# A nanobody against the helix and strand edges of ThiS

The site on thiamine biosynthesis protein ThiS, from Chloroflexota, posed a mixed chemical problem. Along a helix, the loop after it and the neighboring strands, methionines and aromatic rings lay among charged side chains and exposed backbone groups. A binder had to cover greasy surface while compensating any polar groups that it cut off from water.

Target sequence: MIKIVINGLEQEMPEATTVKSYLDEMGFVGNYVAVAINGNIIDRKSFPEICFSNNDIVEIVRPVGGG

Starting nanobody (VHH): QVQLVESGGGLVQAGGSLRLSCAASGRIFSLFNFGWFRQAQGKEREFVATIRAGSGTTYYTNSVKGRFTISRDDATNTVYLQMNSLKPEDTAIYYCAAAPAVIGFRPDDEEDYNYWGQGTQVTVSS

Predicted structure:
Amino acid sequence: MIKIVINGLEQEMPEATTVKSYLDEMGFVGNYVAVAINGNIIDRKSFPEICFSNNDIVEIVRPVGGG
Amino acid sequence: QVQLVESGGGLVQAGGSLRLSCAASGRIFSLFNFGWFRQAQGKEREFVATIRAGSGTTYYTNSVKGRFTISRDDATNTVYLQMNSLKPEDTAIYYCAAAPAVIGFRPDDEEDYNYWGQGTQVTVSS
Repeated sequence: MIKIVINGLEQEMPEATTVKSYLDEMGFVGNYVAVAINGNIIDRKSFPEICFSNNDIVEIVRPVGGG
Repeated sequence: QVQLVESGGGLVQAGGSLRLSCAASGRIFSLFNFGWFRQAQGKEREFVATIRAGSGTTYYTNSVKGRFTISRDDATNTVYLQMNSLKPEDTAIYYCAAAPAVIGFRPDDEEDYNYWGQGTQVTVSS
């Protein structure tokens, strides 16, 4: 288990959890989001490959807010 | 995936009170913002109230401020809308909605919510 902070909320999750698997579990289907890990923006193409690490600080942001 | 089921709707006299419940299934209840929307016959669905994940900050549409209170109970994975001093114009189908916490969330914009319940009817008679 790793501990990370996503949008200011502490969470525990299995090691090797990918960005894509997290977004799918939370139900971001149909919404495009930007993801930054420790201040570094993650390319959307890399979401299935990038895993969260212990103590990561993650921000998930809606890049277009106005319909 | 999150599933939402509303209950507690019904017929009530003006000036009365009613408490709506929204049971949420899913293991990440604490990570979601929840909202109530309503749709009167012949009108567009409108924002009623939101409660944010984490902080628990609440927002209300002006017409319900002071009369409606949104709350959440993490022990039962349930969101509530306490409706007091009900008026005939509060008659509508009330929908529970959920959105995962995200930077840039707009609580009064229905397009920001990912999950929706089936609705429960509230009818306020004069």

All structures and outcomes here were computed by a structure prediction model, not measured, and real binding may differ. Residues are numbered sequentially along each chain, not by an antibody scheme.

In the starting model, the binder's CDR1 loop lay against target Leu9, Gln11, Glu25 and Met26. CDR3 covered target Met26 to Phe28 and reached Asn7 and the stretch from Glu59 to Arg62. Each step applied script-chosen mutations to the baseline, meaning the best design up to that point.

## The edges of the site at CDR2 and CDR3

In step 1, Gly54→Leu was predicted to diminish binding and was dropped. This CDR2 glycine had only grazed target Leu9, and with leucine the model could not place the binder reliably. The loop may have needed glycine's small size or flexibility, but there were no contacts from which to judge.

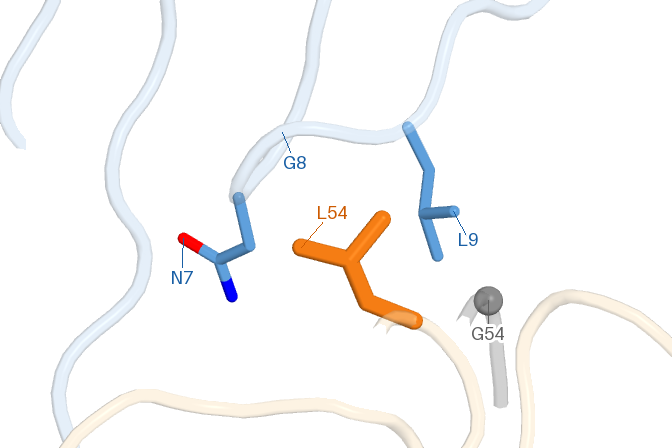
Gly54→Leu near target Asn7, Gly8 and Leu9, with the old side chain in gray, the new one in orange and target residues in blue. Dashes in these pictures mark polar contacts in a single prediction; the text goes by what most predictions agree on, which may be fewer bonds.

Step 2, Arg106→His + Asn114→Thr, was predicted to be harmless but brought no gain, so the baseline stayed. Binder Arg106 had brushed target Gly66 and Gly67, while histidine found no lasting partner. Thr114 preserved the asparagine's hydrogen bond to the backbone of target Gly27 and also rested against that residue, which suggested that either small polar side chain could serve.

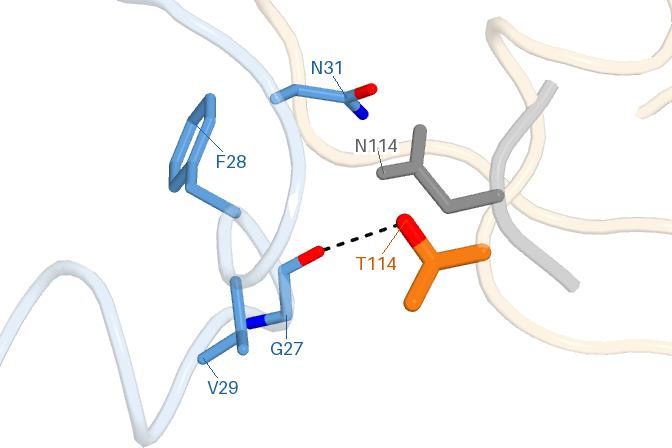
Asn114→Thr beside target Gly27, Phe28 and Val29.

## The target helix and the Gln11 strand

Ile28→Trp + Tyr115→Phe, in step 3, was predicted to boost binding and became the baseline. Binder Ile28 had scarcely reached target Met26, whereas tryptophan spread across Gln11, Met13, Tyr22, Glu25 and Met26. In CDR3, Phe115 kept the tyrosine's contact with target Gly27 and added Met26.

Nearby, binder Leu31 traded target Met26 for Tyr22, and binder Asn114 gained a hydrogen bond to the Met26 backbone. The broad indole plausibly helped by bridging strand and helix, although this step did not separate the two mutations.

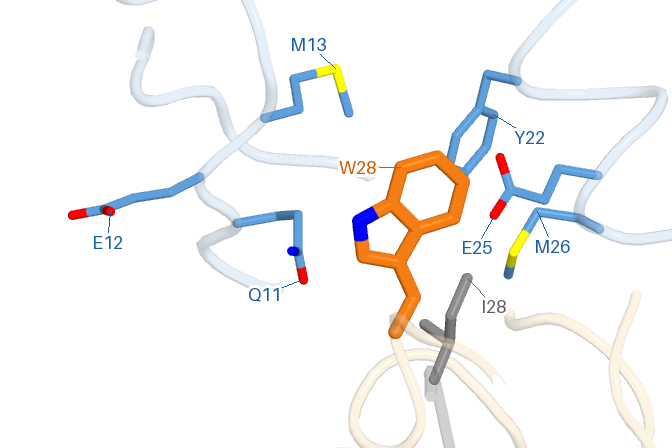
Ile28→Trp among target Gln11, Met13, Tyr22, Glu25 and Met26.

In step 4, Leu31→Val was predicted to be neutral and was not kept. The shorter side chain still met target Leu9 and Gln11 but no longer reached Tyr22, while binder Trp28 gained a hydrogen bond to target Glu25. Leucine's nonpolar contact with the tyrosine appeared to be of little value, or easily offset.

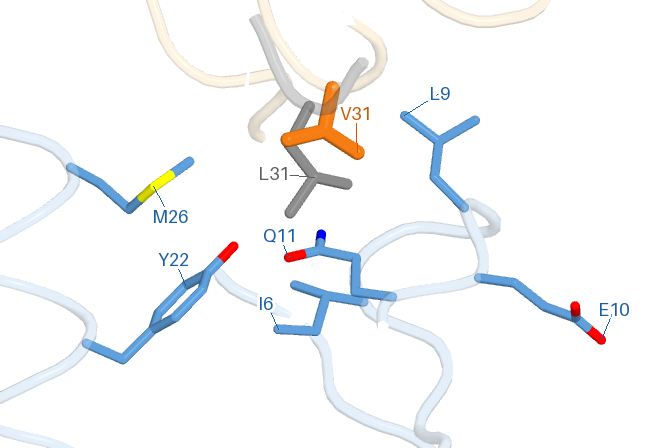
Leu31→Val with target Leu9, Gln11 and Tyr22.

Step 5, Leu31→His, was predicted to be helpful and was carried forward. Leucine had offered only nonpolar contact to target Leu9, Gln11 and Tyr22. Histidine sat against target Gln11, Tyr22 and Met26, and hydrogen-bonded to Gln11, Tyr22 and the backbone of Glu12. An imidazole ring can both donate and accept hydrogen bonds, which probably suited this partly polar spot.

The rest of CDR1 adjusted too. Binder Arg27 and Trp28 came against target Pro14, while Arg27 lost its salt bridge to target Glu25 and Trp28 left target Gln11. The backbone of binder Gln1, in the framework, gained a hydrogen bond to target Glu25.

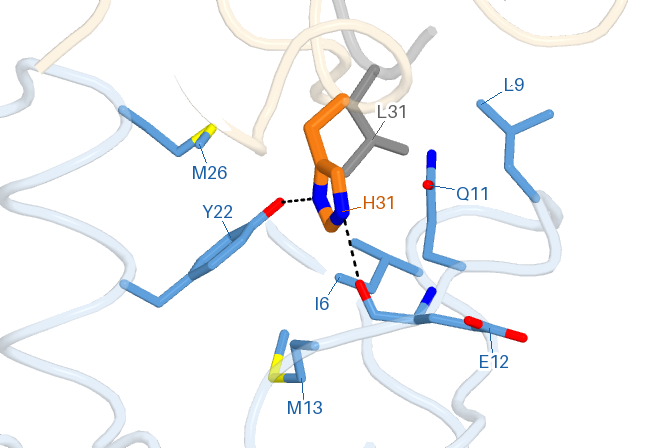
Leu31→His with target Gln11, Glu12, Tyr22 and Met26.

For Ser30→Thr + Gly104→Asp, step 6, the prediction was a boost in binding, and both entered the baseline. Thr30 hydrogen-bonded to target Gln11 through backbone and side chain, just as serine had. Gly104 had skimmed target Arg62, and aspartate held no persistent contact. Binder Val102 also lost touch with target Ile60 and Arg62. These contacts did not explain the gain or show which mutation supplied it.

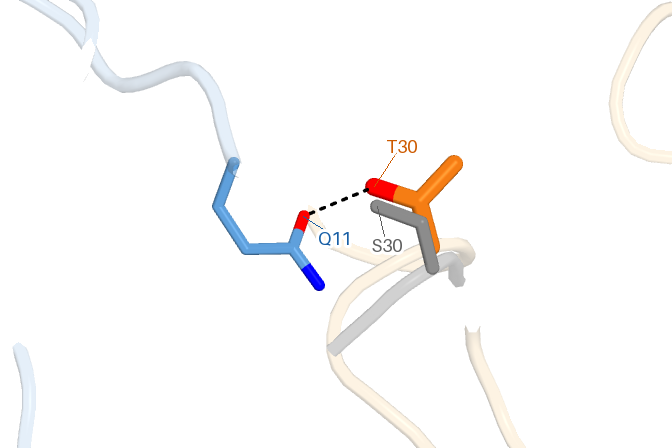
Ser30→Thr next to target Gln11.

## Around the end of the helix

In step 7, Phe115→Arg was predicted to be harmful and was rejected. The ring had lain against target Met26 and Gly27, but arginine made only glancing contact from Asp24 to Gly27, with no salt bridge to the acidic residues there. Binder Trp28 also lost target Met26. New polar contacts, including a salt bridge from binder Asp104 to target Arg62, apparently could not make up for the lost nonpolar cover.

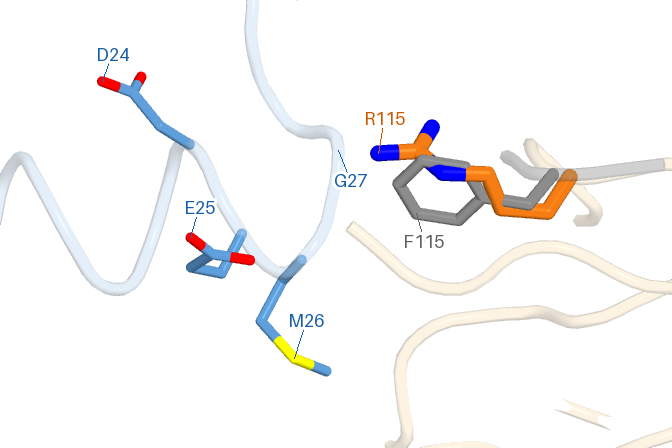
Phe115→Arg beside target Asp24, Glu25, Met26 and Gly27.

His31→Leu, in step 8, was predicted to diminish binding sharply, so histidine stayed. Leucine still touched target Gln11, Tyr22 and Met26, but its side chain could form none of the histidine's hydrogen bonds. The backbone bonds from binder Thr30 to target Gln11 and from binder Gln1 to target Glu25 also disappeared. Together with steps 4 and 5, this suggested that filling the space mattered less than satisfying the polar groups around it.

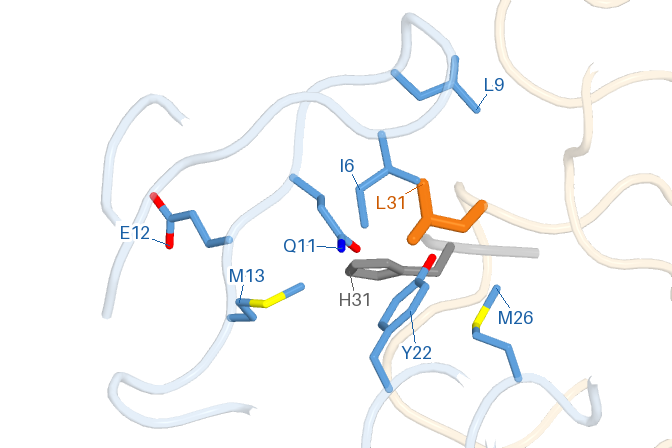
His31→Leu among target Gln11, Glu12, Tyr22 and Met26.

Step 9, Asp104→Phe + Asn114→Gly, was predicted to be very harmful and was discarded. Neither residue at binder position 104 engaged the target steadily. Asn114 had hydrogen-bonded to the backbone of target Met26 and Gly27, and glycine gave this up. In CDR1, Thr30 lost its bonds to target Gln11, and His31 its bond to target Tyr22. Removal of a polar anchor at the helix end was a plausible cause, though the phenylalanine could also have contributed.

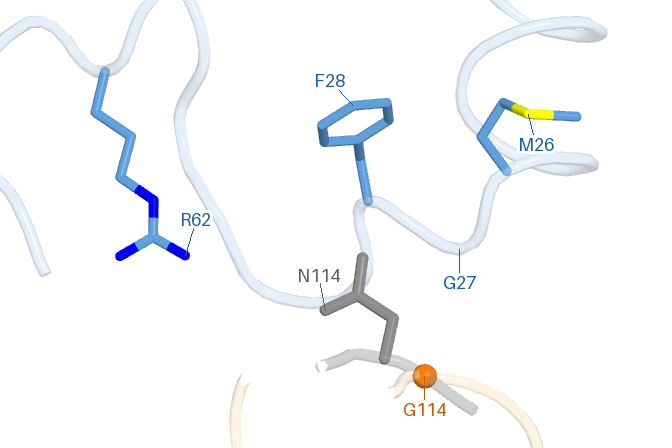
Asn114→Gly near target Met26, Gly27 and Phe28.

With Trp28→Thr + His31→Leu in step 10, predicted binding was greatly diminished, and the baseline was retained. Tryptophan had covered target Met13, Pro14, Tyr22, Glu25 and Met26, and histidine had supplied the adjacent hydrogen bonds. Without them the model found no dependable arrangement of the complex, so the new side chains' contacts could not be read.

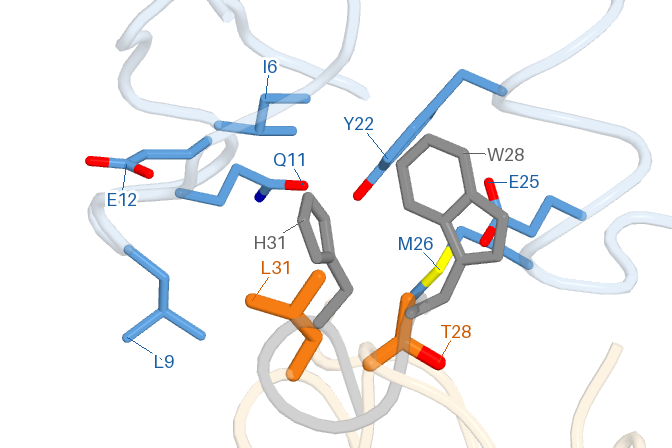
Trp28→Thr + His31→Leu with target Gln11, Tyr22, Glu25 and Met26.

Step 11, Trp28→Thr alone, was predicted to be strongly harmful and was not adopted. In place of the indole's wide footprint, threonine only brushed target Glu25 and Met26. Binder Arg27 recovered its salt bridge to target Glu25, but binder Thr30 lost its hydrogen bonds to target Gln11. This step isolated position 28: threonine, like the original isoleucine, seemed too small to span the surface.

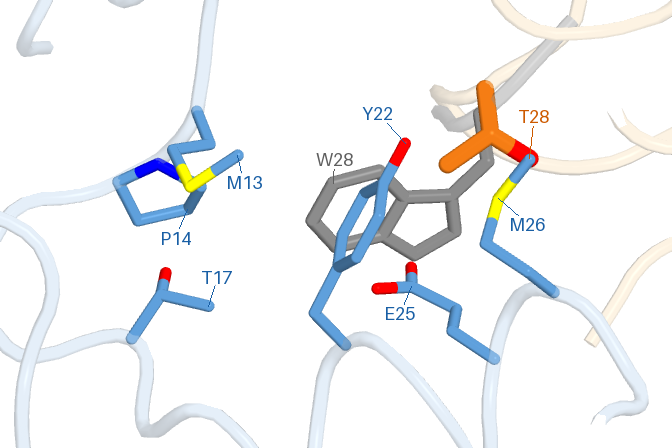
Trp28→Thr facing target Met13, Pro14, Tyr22, Glu25 and Met26.

## The surface around target Met26 and Phe28

In step 12, Val102→Phe was predicted to boost binding and joined the baseline. Valine had rested only on target Phe28. Phenylalanine reached target Ile6, Asn7, Tyr22, Met26, Phe28 and Ile60, and its backbone hydrogen-bonded to Asn7, as that of binder Ala101 had done before.

Binder Ile103 exchanged target Asn7 for Phe28 and Arg62, and binder Asn114 lost its bond to target Gly27. The larger ring probably filled a hydrophobic recess between helix and strands that valine had left mostly empty.

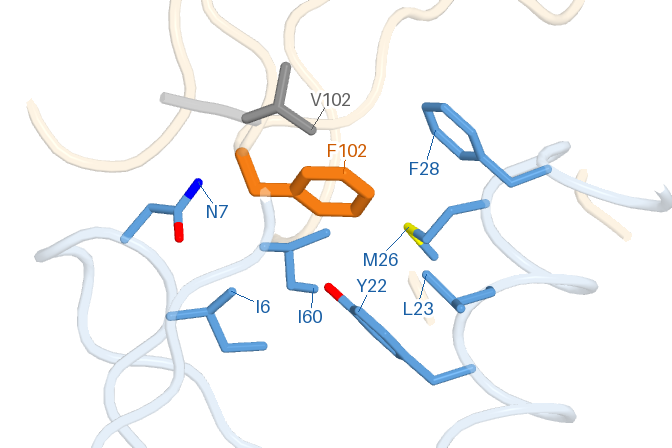
Val102→Phe among target Ile6, Asn7, Tyr22, Met26, Phe28 and Ile60.

Phe32→Tyr + Pro100→Leu, step 13, was predicted to be harmless, with no advantage to carry forward. Tyr32 kept the ring contact with target Met26 and added a hydrogen bond to its backbone. Leu100 covered target Met26 and Phe28 as proline had, and also Gly27. Binder Arg27 and Trp28 gained polar contacts with target Glu25, while Arg27 left target Pro14 and binder Gln1 lost its bond to target Asp24. The gains and losses may have canceled.

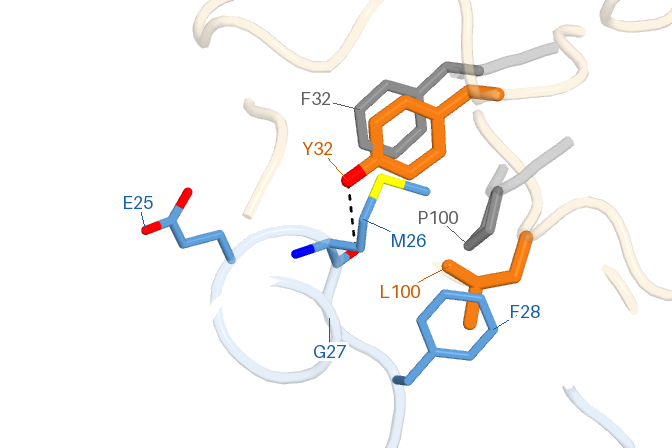
Phe32→Tyr + Pro100→Leu beside target Glu25, Met26, Gly27 and Phe28.

Step 14, Thr30→Asn + Phe32→Tyr, was predicted to diminish binding and was set aside. Asn30 kept the backbone hydrogen bond to target Gln11 but lost the one made by threonine's hydroxyl. Tyr32 stayed against target Met26, this time bonding to the backbone of Glu25. Since tyrosine had been tolerated in step 13, the change at position 30 was the likelier cause, but neither mutation was tested alone.

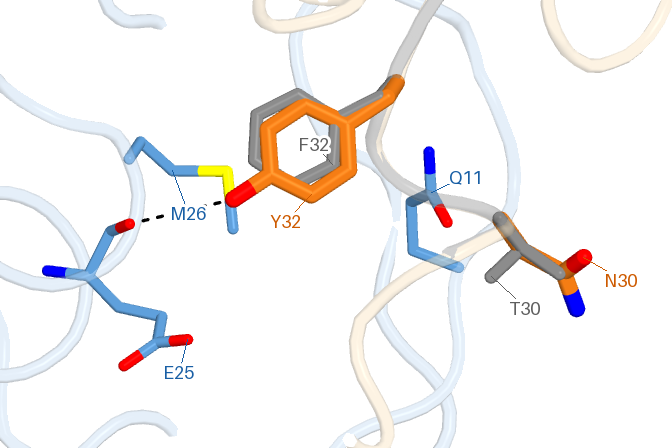
Thr30→Asn + Phe32→Tyr with target Gln11, Glu25 and Met26.

In step 15, Phe102→Gln was predicted to be harmful, and phenylalanine remained. Glutamine gave up the ring's hydrophobic contacts and only grazed target Asn7, while binder Ile103 lost target Arg62. A flexible polar amide was presumably a poor match for a recess lined with isoleucine, methionine and aromatic rings. Taken with valine, it suggested that the position needed both bulk and nonpolar character.

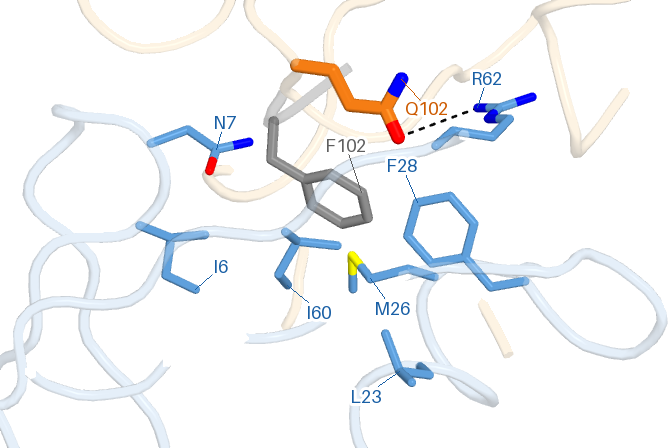
Phe102→Gln near target Ile6, Asn7, Met26, Phe28 and Ile60.

For Phe32→Ile, step 16, the model predicted severely diminished binding, and the mutation was dropped. Phenylalanine had contacted only target Met26, yet with isoleucine the binder had no reliable placement. That small footprint did not explain so large an effect. A flat ring, which tyrosine also provided, may have supported the binder's own loops in a way that a branched side chain could not.

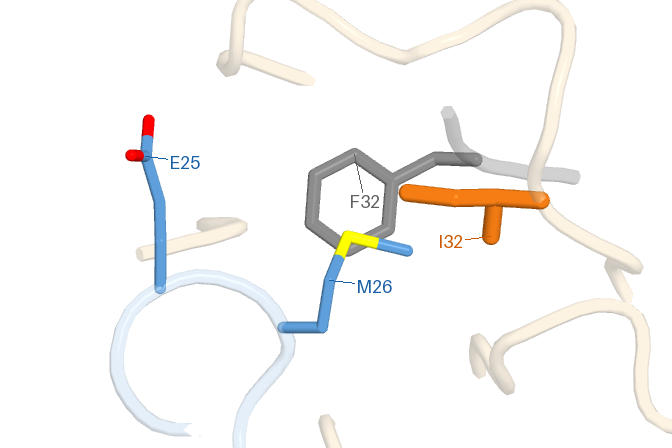
Phe32→Ile next to target Glu25 and Met26.

Step 17, Gly54→Thr + Pro100→Ile, was predicted to be very harmful and left the baseline unchanged. Thr54 made only faint contact with target Leu9, Glu10 and Gln11, and Ile100 met target Met26 and Phe28 as proline had. Despite some added contacts elsewhere, binder Gln1 lost its hydrogen bonds to target Asp24 and Glu25, and binder Phe102 its backbone bond to target Asn7.

Glycine and proline both shape the backbone, so altered loop geometry was a possible cause. Steps 1 and 13 cast more suspicion on position 54, without settling the matter.

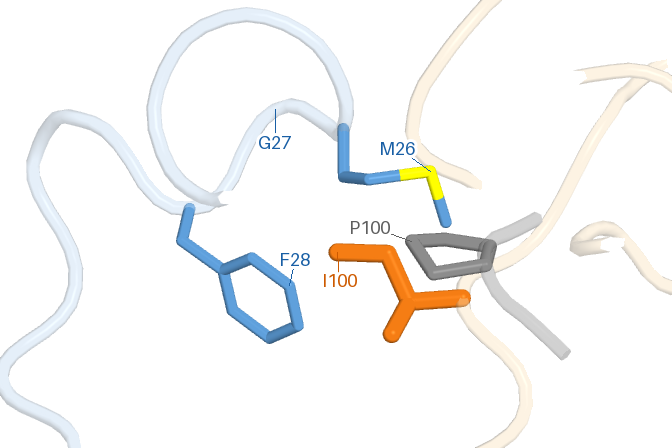
Pro100→Ile beside target Met26, Gly27 and Phe28.

## The interface as a whole

The best design was the baseline set in step 12, carrying Ile28→Trp + Ser30→Thr + Leu31→His + Val102→Phe + Gly104→Asp + Tyr115→Phe. It was predicted to bind far better than the starting nanobody, and its interface was modelled with confidence.

Final sequence: QVQLVESGGGLVQAGGSLRLSCAASGRWFTHFNFGWFRQAQGKEREFVATIRAGSGTTYYTNSVKGRFTISRDDATNTVYLQMNSLKPEDTAIYYCAAAPAFIDFRPDDEEDYNFWGQGTQVTVSS

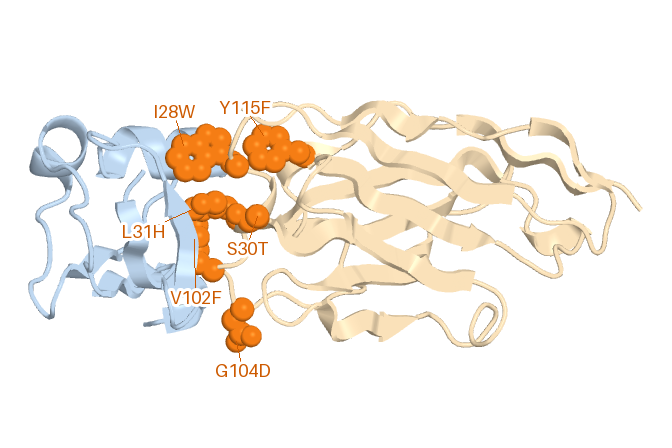
The whole final complex, with the target in pale blue, the binder in pale orange and the side chains that differ from the start as orange spheres.

The predictions favored a binder that surrounded target Met26 with rings and met the neighboring polar groups with hydrogen bonds. Single mutations gave the clearest support to four binder positions. These were a broad tryptophan at 28 across the helix and target Met13 and Pro14, a histidine at 31 bonding to target Gln11, Glu12 and Tyr22, an aromatic ring at 32, and a phenylalanine at 102 in the recess by target Ile6, Phe28 and Ile60.

Around this core, phenylalanine was preferred to arginine at binder position 115, and glycine to leucine at 54. Paired mutations pointed less firmly to a small hydroxyl side chain at 30, facing target Gln11, and to asparagine or threonine at 114, facing the backbone at the helix end. Proline or leucine appeared acceptable at 100, and the role of binder Asp104 remained unexplained.

The predictions argued against a small residue at binder position 28, a purely aliphatic one at 31, loss of the ring at 32, and a small or polar side chain at 102. New salt bridges at the rim did not rescue designs that had given up aromatic contact with the target.